The starting design is a nanobody that sits against a GntR-type helix-turn-helix protein from Leptolinea, holding a loop with CDR2 and reaching toward the neighbouring helices with CDR3.

Target: MVDFRSEEPIYVQIARQIEELVAEGYLVVGDQLPTVREMAAELSINFNTVARAYRLLDESRIISTQRGRGTYIWEKPSEEAGEALKEATLENLLQKMIKEIESRGYSYQEIMKVLQRLQNEKGLEKEDKQETK

Starting nanobody: DVQLVESGGGVVQPGGSLRLSCVASGYTVSSAASGWYRQAPGKEREKVAHISLSGSTEYADSAKGRFTISRDESKNTVYLQMNSLRPEDTAAYYCRAFVLAGMEEYWGQGTLVTVSS

Predicted structure:
Amino acid sequence: MVDFRSEEPIYVQIARQIEELVAEGYLVVGDQLPTVREMAAELSINFNTVARAYRLLDESRIISTQRGRGTYIWEKPSEEAGEALKEATLENLLQKMIKEIESRGYSYQEIMKVLQRLQNEKGLEKEDKQETK
Amino acid sequence: DVQLVESGGGVVQPGGSLRLSCVASGYTVSSAASGWYRQAPGKEREKVAHISLSGSTEYADSAKGRFTISRDESKNTVYLQMNSLRPEDTAAYYCRAFVLAGMEEYWGQGTLVTVSS
Repeated sequence: MVDFRSEEPIYVQIARQIEELVAEGYLVVGDQLPTVREMAAELSINFNTVARAYRLLDESRIISTQRGRGTYIWEKPSEEAGEALKEATLENLLQKMIKEIESRGYSYQEIMKVLQRLQNEKGLEKEDKQETK
Repeated sequence: DVQLVESGGGVVQPGGSLRLSCVASGYTVSSAASGWYRQAPGKEREKVAHISLSGSTEYADSAKGRFTISRDESKNTVYLQMNSLRPEDTAAYYCRAFVLAGMEEYWGQGTLVTVSS
């Protein structure tokens, strides 16, 4: 269900819920999705919002759109195949957290300073290419 | 207006059978994925079976081999045929539908199944 009161973008909600239906088996490979126009009309939202959701799912290889064949489920979600959807979800979570932190009186620059310090700590733990010395 | 109305529950002896019906209105069952869920007293609601948009079925381990989910487009109805019923199948059974156009989820009000001697 799409929640218009949520701070999560509508296109992310659409994409995430379709992915969940595929993961749960309610949608299987080859199942047809409504057209962008049909979905936008049913949700009473902008056509471009639905198009963005479908593009995200296509980039994640969950759906495919072919001229004359419509839009259908192409692959079940995998950790690697779902990178675009994961990135959009992460971005939404971060924006929500940043907004909350700023509402408590911290500046964006303070947030970035702490994030950079934490990144440096993880970089030391990452041990990339340690075999190369 | 979308409605899901379950029926077919009742009291039955162990080993008996019941067929639950979920009559949909406000959408076509062929344009939705559907499932049956149950909730026993004091327990969490659990999925029993589902039928995908294209008609593929999947069952919980507790239902495999005994229950069959199906749909009849001409009657706009989703069924759950329950055979070889056991006392642990006693629960309220709920129909769930996900109508993909509009991204809407619907639940029925439930039908009670009691399996006891």

Residues are numbered sequentially along each chain, without an antibody numbering scheme. All structures and outcomes here are computed, so they are plausible but untested.

Target Y26 lies against binder A33, H50 and S52, and forms hydrogen bonds with framework Y37 and, through its backbone, L53. Binder H50 also bonds to the backbone of target G25, and binder S54 to target D31. In CDR3, F98, L100, A101 and M103 cover a largely hydrophobic stretch of the target. This design is the first lead, and each variant mutates the current lead.

The first variant is S31N/L100I/M103L. Binder S31 has no lasting contact, L100 rests on target L27, L33 and P34, and M103 on target V2, Q17, I18, M39 and L43. The modelled interaction gets stronger, and this becomes the current lead. N31 stays free, I100 keeps target L27 and P34, and L103 meets target I14 and M39 while forming a backbone hydrogen bond with M1. Leucine may seat the loop better than flexible methionine, though no mutation is tested alone.

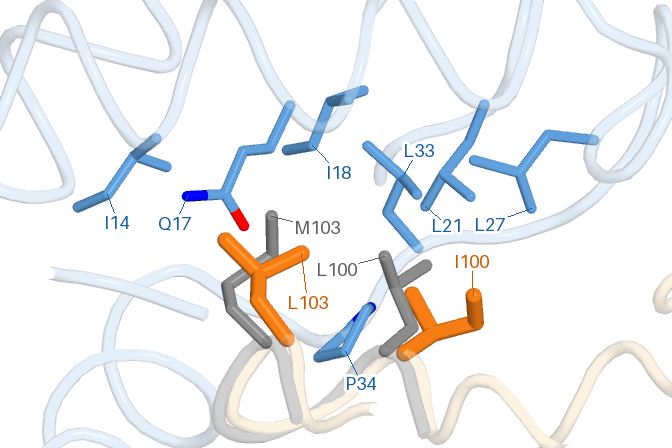
M103L and L100I near target I14, Q17, L27 and P34, with old side chains gray, new ones orange and target residues blue. Here and below, any dashes link polar atoms that lie close in one sampled model; only those that persist from model to model count as bonds in the text.

In L53R/F98Y/I100F, the outgoing residues all make hydrophobic contacts: L53 with target L27, F98 with L21, and I100 with L27 and P34. The predicted loss is large. No reliable bound arrangement emerges, so there are no new contacts to read. Crowding a charge and a ring around target L27 is one possible cause.

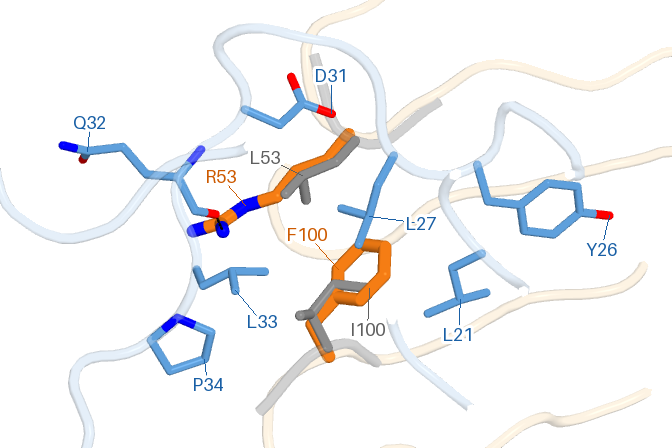
I100F and L53R with target Y26, L27, D31 and P34.

Next comes S34E/S54T/A101V. Binder S34 grazes target Y26, S54 bonds to target D31, and A101 lies against target P34 and E42. The calculation strongly disfavors the variant. Yet T54 keeps the bond, V101 keeps both partners and E34 still only grazes Y26, so the contacts leave the loss unexplained.

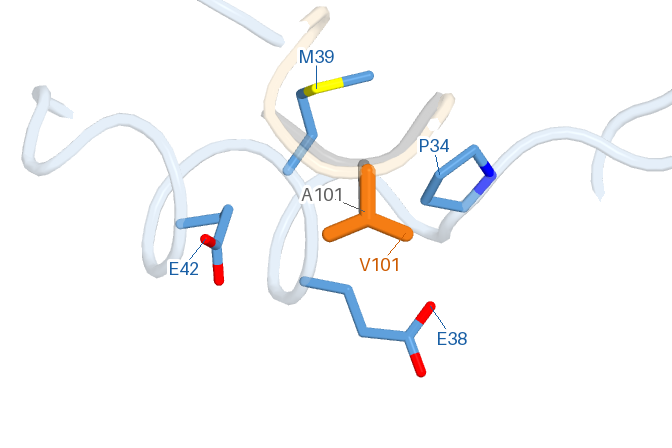
A101V beside target P34, E38, M39 and E42.

A33T/F98Y/A101W enlarges the residues touching target Y26, L21 and the P34/E42 pair, respectively. The modelled interface deteriorates sharply. Y98 adds a hydrogen bond to target Q17 and W101 reaches target E38, but binder S52 slides from target Y26 to V28, and L53 loses its backbone bond to Y26. The extra bulk may lever CDR2 out of place.

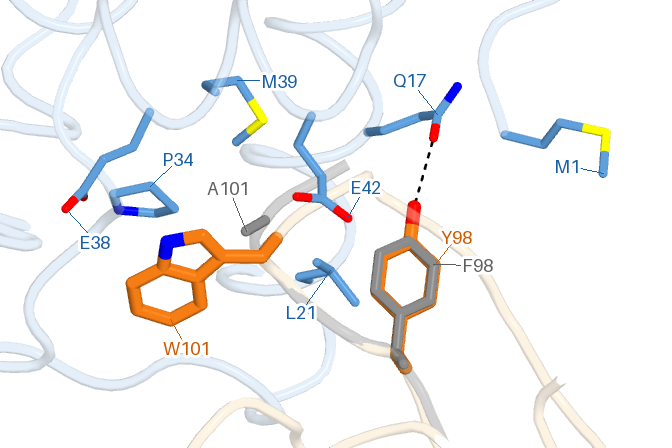
A101W and F98Y with target Q17, L21, P34 and E38.

S56V/E104T/E105D works at the margins, where S56 brushes target V28, E104 brushes target M1 and E105 has no regular partner. The prediction is essentially unchanged, and the current lead stays. V56 now packs against target V28, while binder A101 loses target P34. The changes may offset each other or simply matter little.

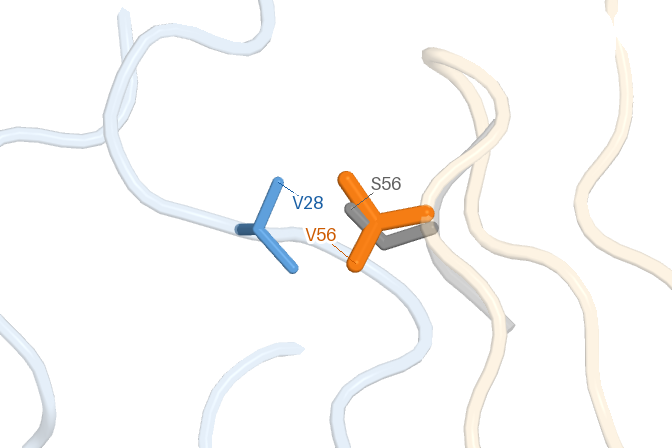
S56V next to target V28.

S56V/F98V/G102R revisits the position near target V28, shrinks the residue on target L21, and replaces a glycine that skims target M39, E42 and L43. The result is a predicted gain, and this variant becomes the current lead. V56 meets target V28, V98 touches target L21 and Y26, and R102 forms a salt bridge with target E42. Unmutated binder R96 gains another with target E24, perhaps because the smaller residue at 98 lets it approach. Since S56V brought no net gain in its earlier combination, the CDR3 mutations are the likelier contributors.

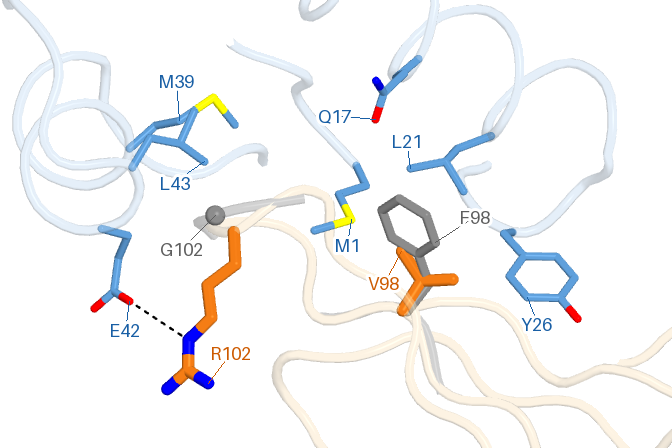
F98V and G102R with target L21, Y26 and E42.

In H50Y/S52D/A101V, H50 starts out bonded to the backbone of target G25, S52 touches target Y26 and V28, and A101 touches target P34 and E42. The modelled interaction gets much weaker. Y50 bonds to the backbone of target E24 instead, binder V56 leaves target V28, and D52 sits near the like charge of target D31. Repulsion is a plausible cause, although A101V has now appeared in two heavy losses.

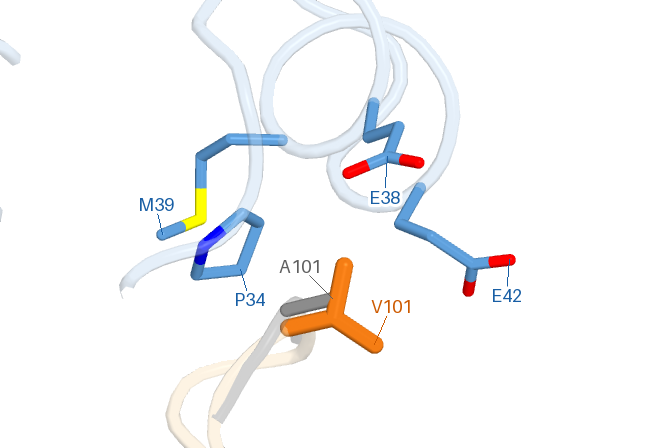
A101V with target P34, M39 and E42.

S54V/E58D removes the hydroxyl at the position bonded to target D31 and shortens a residue barely reaching target E24. This is disfavored by the calculation. V54 bonds to D31 through the backbone, D58 has no steady partner, and binder L53 loses its backbone bond to target Y26. A small polar side chain probably suits the neighbouring aspartate better than valine does.

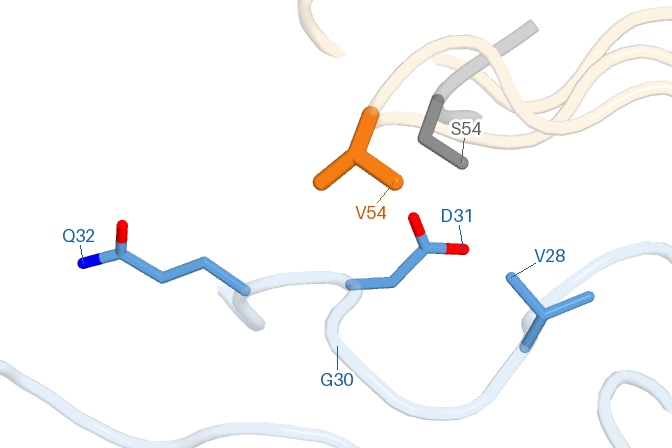
S54V near target V28, D31 and Q32.

With A33V/L53F, larger groups replace the alanine on target Y26 and the leucine on target L27 and D31. A predicted loss follows. Both positions keep their partners, but binder V98 loses target Y26 and binder E104 loses target M1. Added volume may hold the surfaces apart.

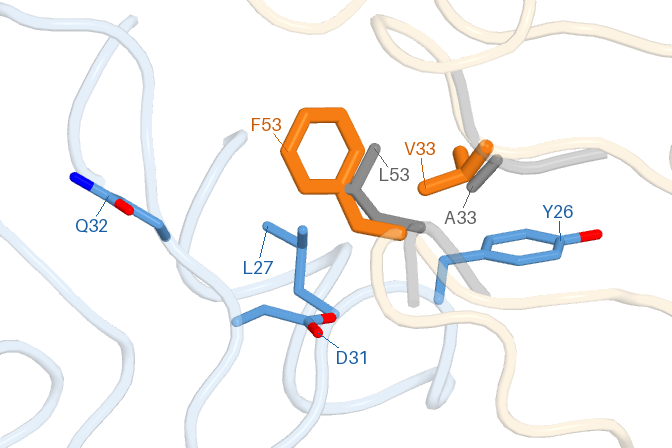
L53F and A33V against target Y26, L27 and D31.

S34L/L103I changes the serine at the edge of target Y26 and the leucine on target I14, Q17 and M39. The modelled interface deteriorates. L34 remains peripheral, while I103 keeps those partners and the backbone bond to target M1, even adding V2. The contacts offer no clear explanation.

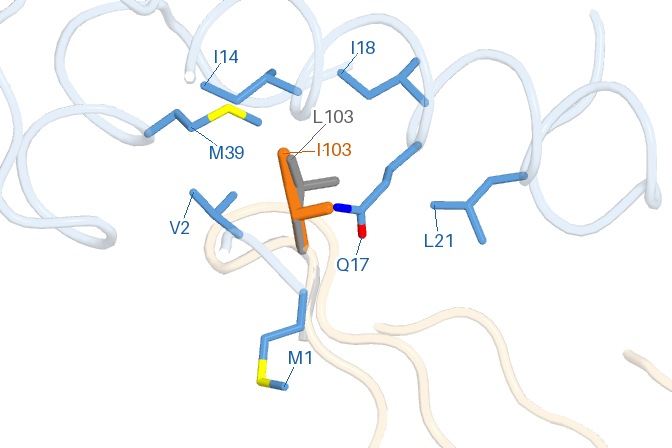
L103I among target M1, V2, I14, Q17 and M39.

S34I/S52Y/L103D alters the same two positions, along with the serine against target Y26 and V28. Predicted binding weakens greatly. The model finds no dependable way to place the nanobody. Aspartate would be costly to bury against target I14 and M39, and tyrosine may be too large at binder position 52.

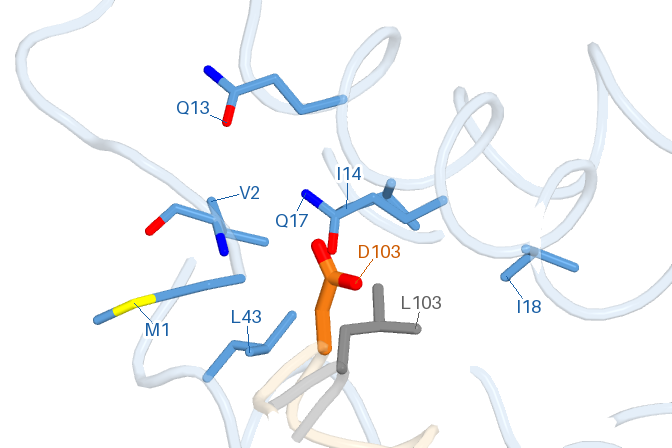
L103D, laid onto the earlier design's pose, near target V2, I14, Q17 and I18.

R96W/R102H/L103F replaces the arginines paired with target E24 and E42, plus the leucine on target I14, Q17 and M39. The calculation disfavors this heavily. F103 spreads onto target V2, I18, L21 and L43, and H102 hydrogen-bonds to target E42, but both salt bridges disappear. So do the bonds from binder Y37 to target Y26 and binder H50 to target G25. Broader hydrophobic contact apparently cannot replace these polar anchors.

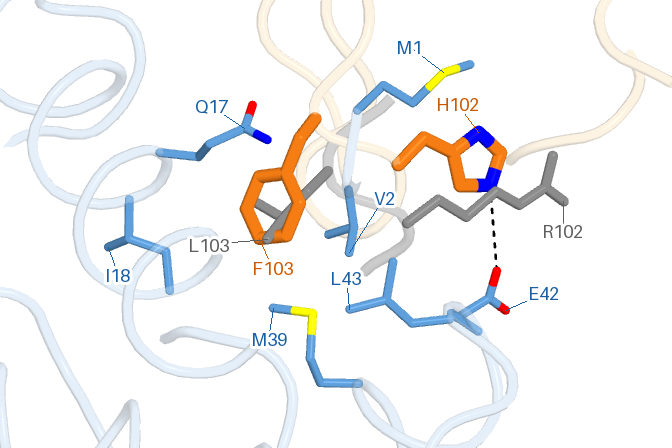
L103F and R102H with target Q17, I18, M39, E42 and L43.

In A33L/S34G/L53I, A33 rests on target Y26, S34 grazes it, and L53 bonds to its backbone while touching target L27 and D31. The modelled interaction gets weaker. L33 of the binder reaches target L21, Y26 and L27, but G34 has no lasting contact and I53 gives up its partners, merely brushing target Q32. Binder R96 also loses its salt bridge. Bulk at 33, or branching near the backbone at 53, may disturb the fit.

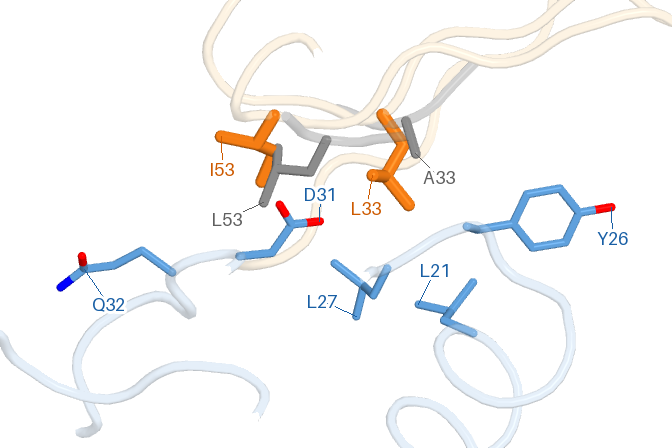
L53I and A33L with target L21, Y26, L27 and Q32.

G35H/S52Q/I100F enlarges a glycine just touching target Y26, the serine on target Y26 and V28, and the isoleucine on target L27 and P34. There is a steep predicted loss. The nanobody shifts: H35 bonds to the backbone of target Y26, Q52 to that of target Q32, and F100 extends to target L33 and M39. Binder Y37 and H50 lose their original hydrogen bonds, suggesting that the larger residues fit only by sacrificing the hold on the target loop.

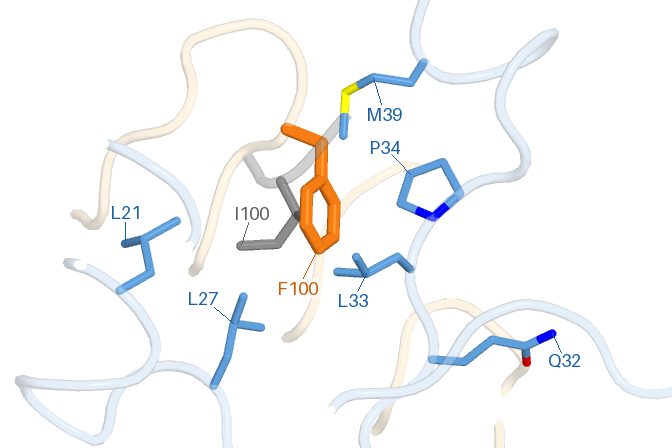
I100F among target L27, L33, P34 and M39.

S52G/I100D removes the side chain touching target Y26 and V28 and puts an acid in place of the isoleucine on target L27 and P34. The modelled interface deteriorates badly. No convincing complex is predicted. A carboxylate facing that nonpolar patch is a likely culprit, although the glycine could contribute.

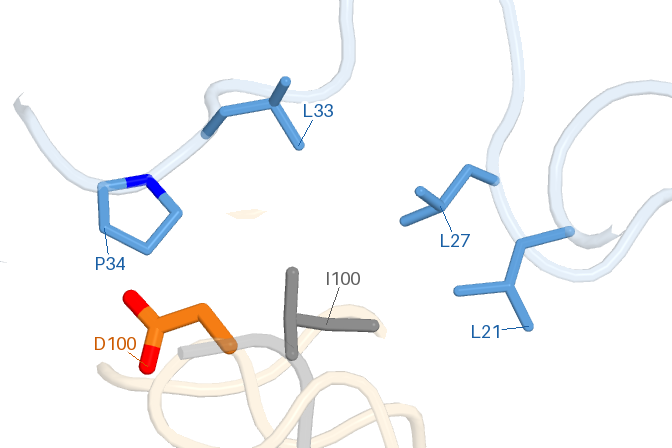
I100D beside target L21, L27, L33 and P34.

A33G/E105D trims the alanine against target Y26 and a glutamate with no steady contact. The variant is favored by the calculation and becomes the current lead. G33 only grazes Y26, D105 stays free, and binder R102 keeps its salt bridge with target E42 but no longer packs against it. No new contact explains the gain. Extra room for Y26 would fit the losses in variants with threonine, valine or leucine at 33, though each carried other mutations.

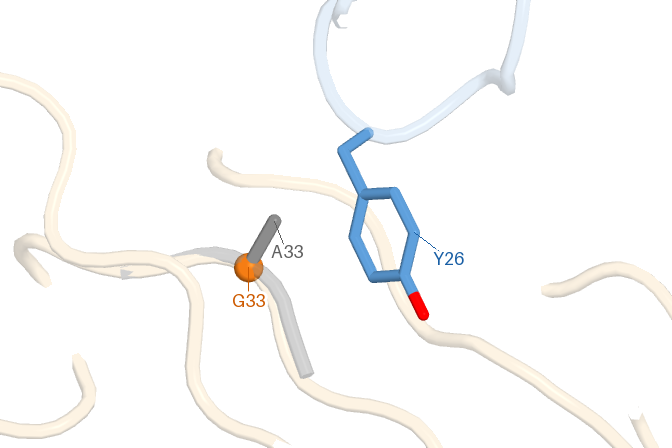
A33G beside target Y26.

This last design, S31N/A33G/S56V/F98V/L100I/G102R/M103L/E105D, is the best overall, with a modelled interaction much stronger than at the start.

Final nanobody: DVQLVESGGGVVQPGGSLRLSCVASGYTVSNAGSGWYRQAPGKEREKVAHISLSGVTEYADSAKGRFTISRDESKNTVYLQMNSLRPEDTAAYYCRAVVIARLEDYWGQGTLVTVSS

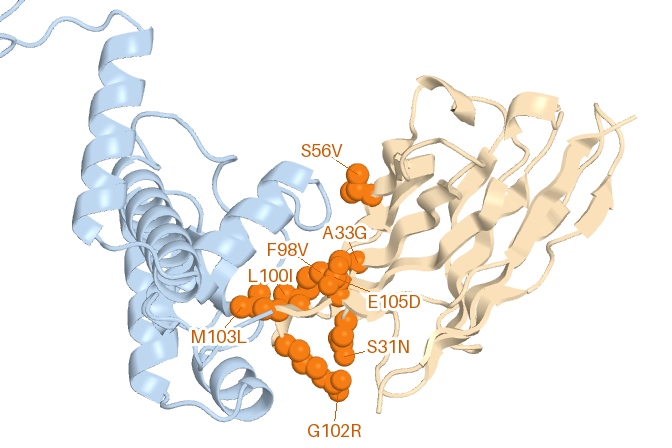
The whole final complex, with the target pale blue, the binder pale orange and side chains that differ from the start as orange spheres.

The predictions favor a binder that holds the target loop around Y26 with hydrogen bonds from Y37, H50, the L53 backbone and S54, while keeping positions 33 and 52 small. They favor moderately sized aliphatic residues on the hydrophobic surface: V98 on target L21 and Y26, I100 on L27 and P34, A101 on P34, and L103 on I14 and M39. Binder R96 and R102 supply the positive charges for target E24 and E42.

They disfavor variants with acids on the hydrophobic patches or beside target D31, added bulk around target Y26 or at binder positions 100 and 101, or new contacts gained at the expense of the loop's hydrogen bonds. Because mutations always came in groups, each single-position preference remains an inference.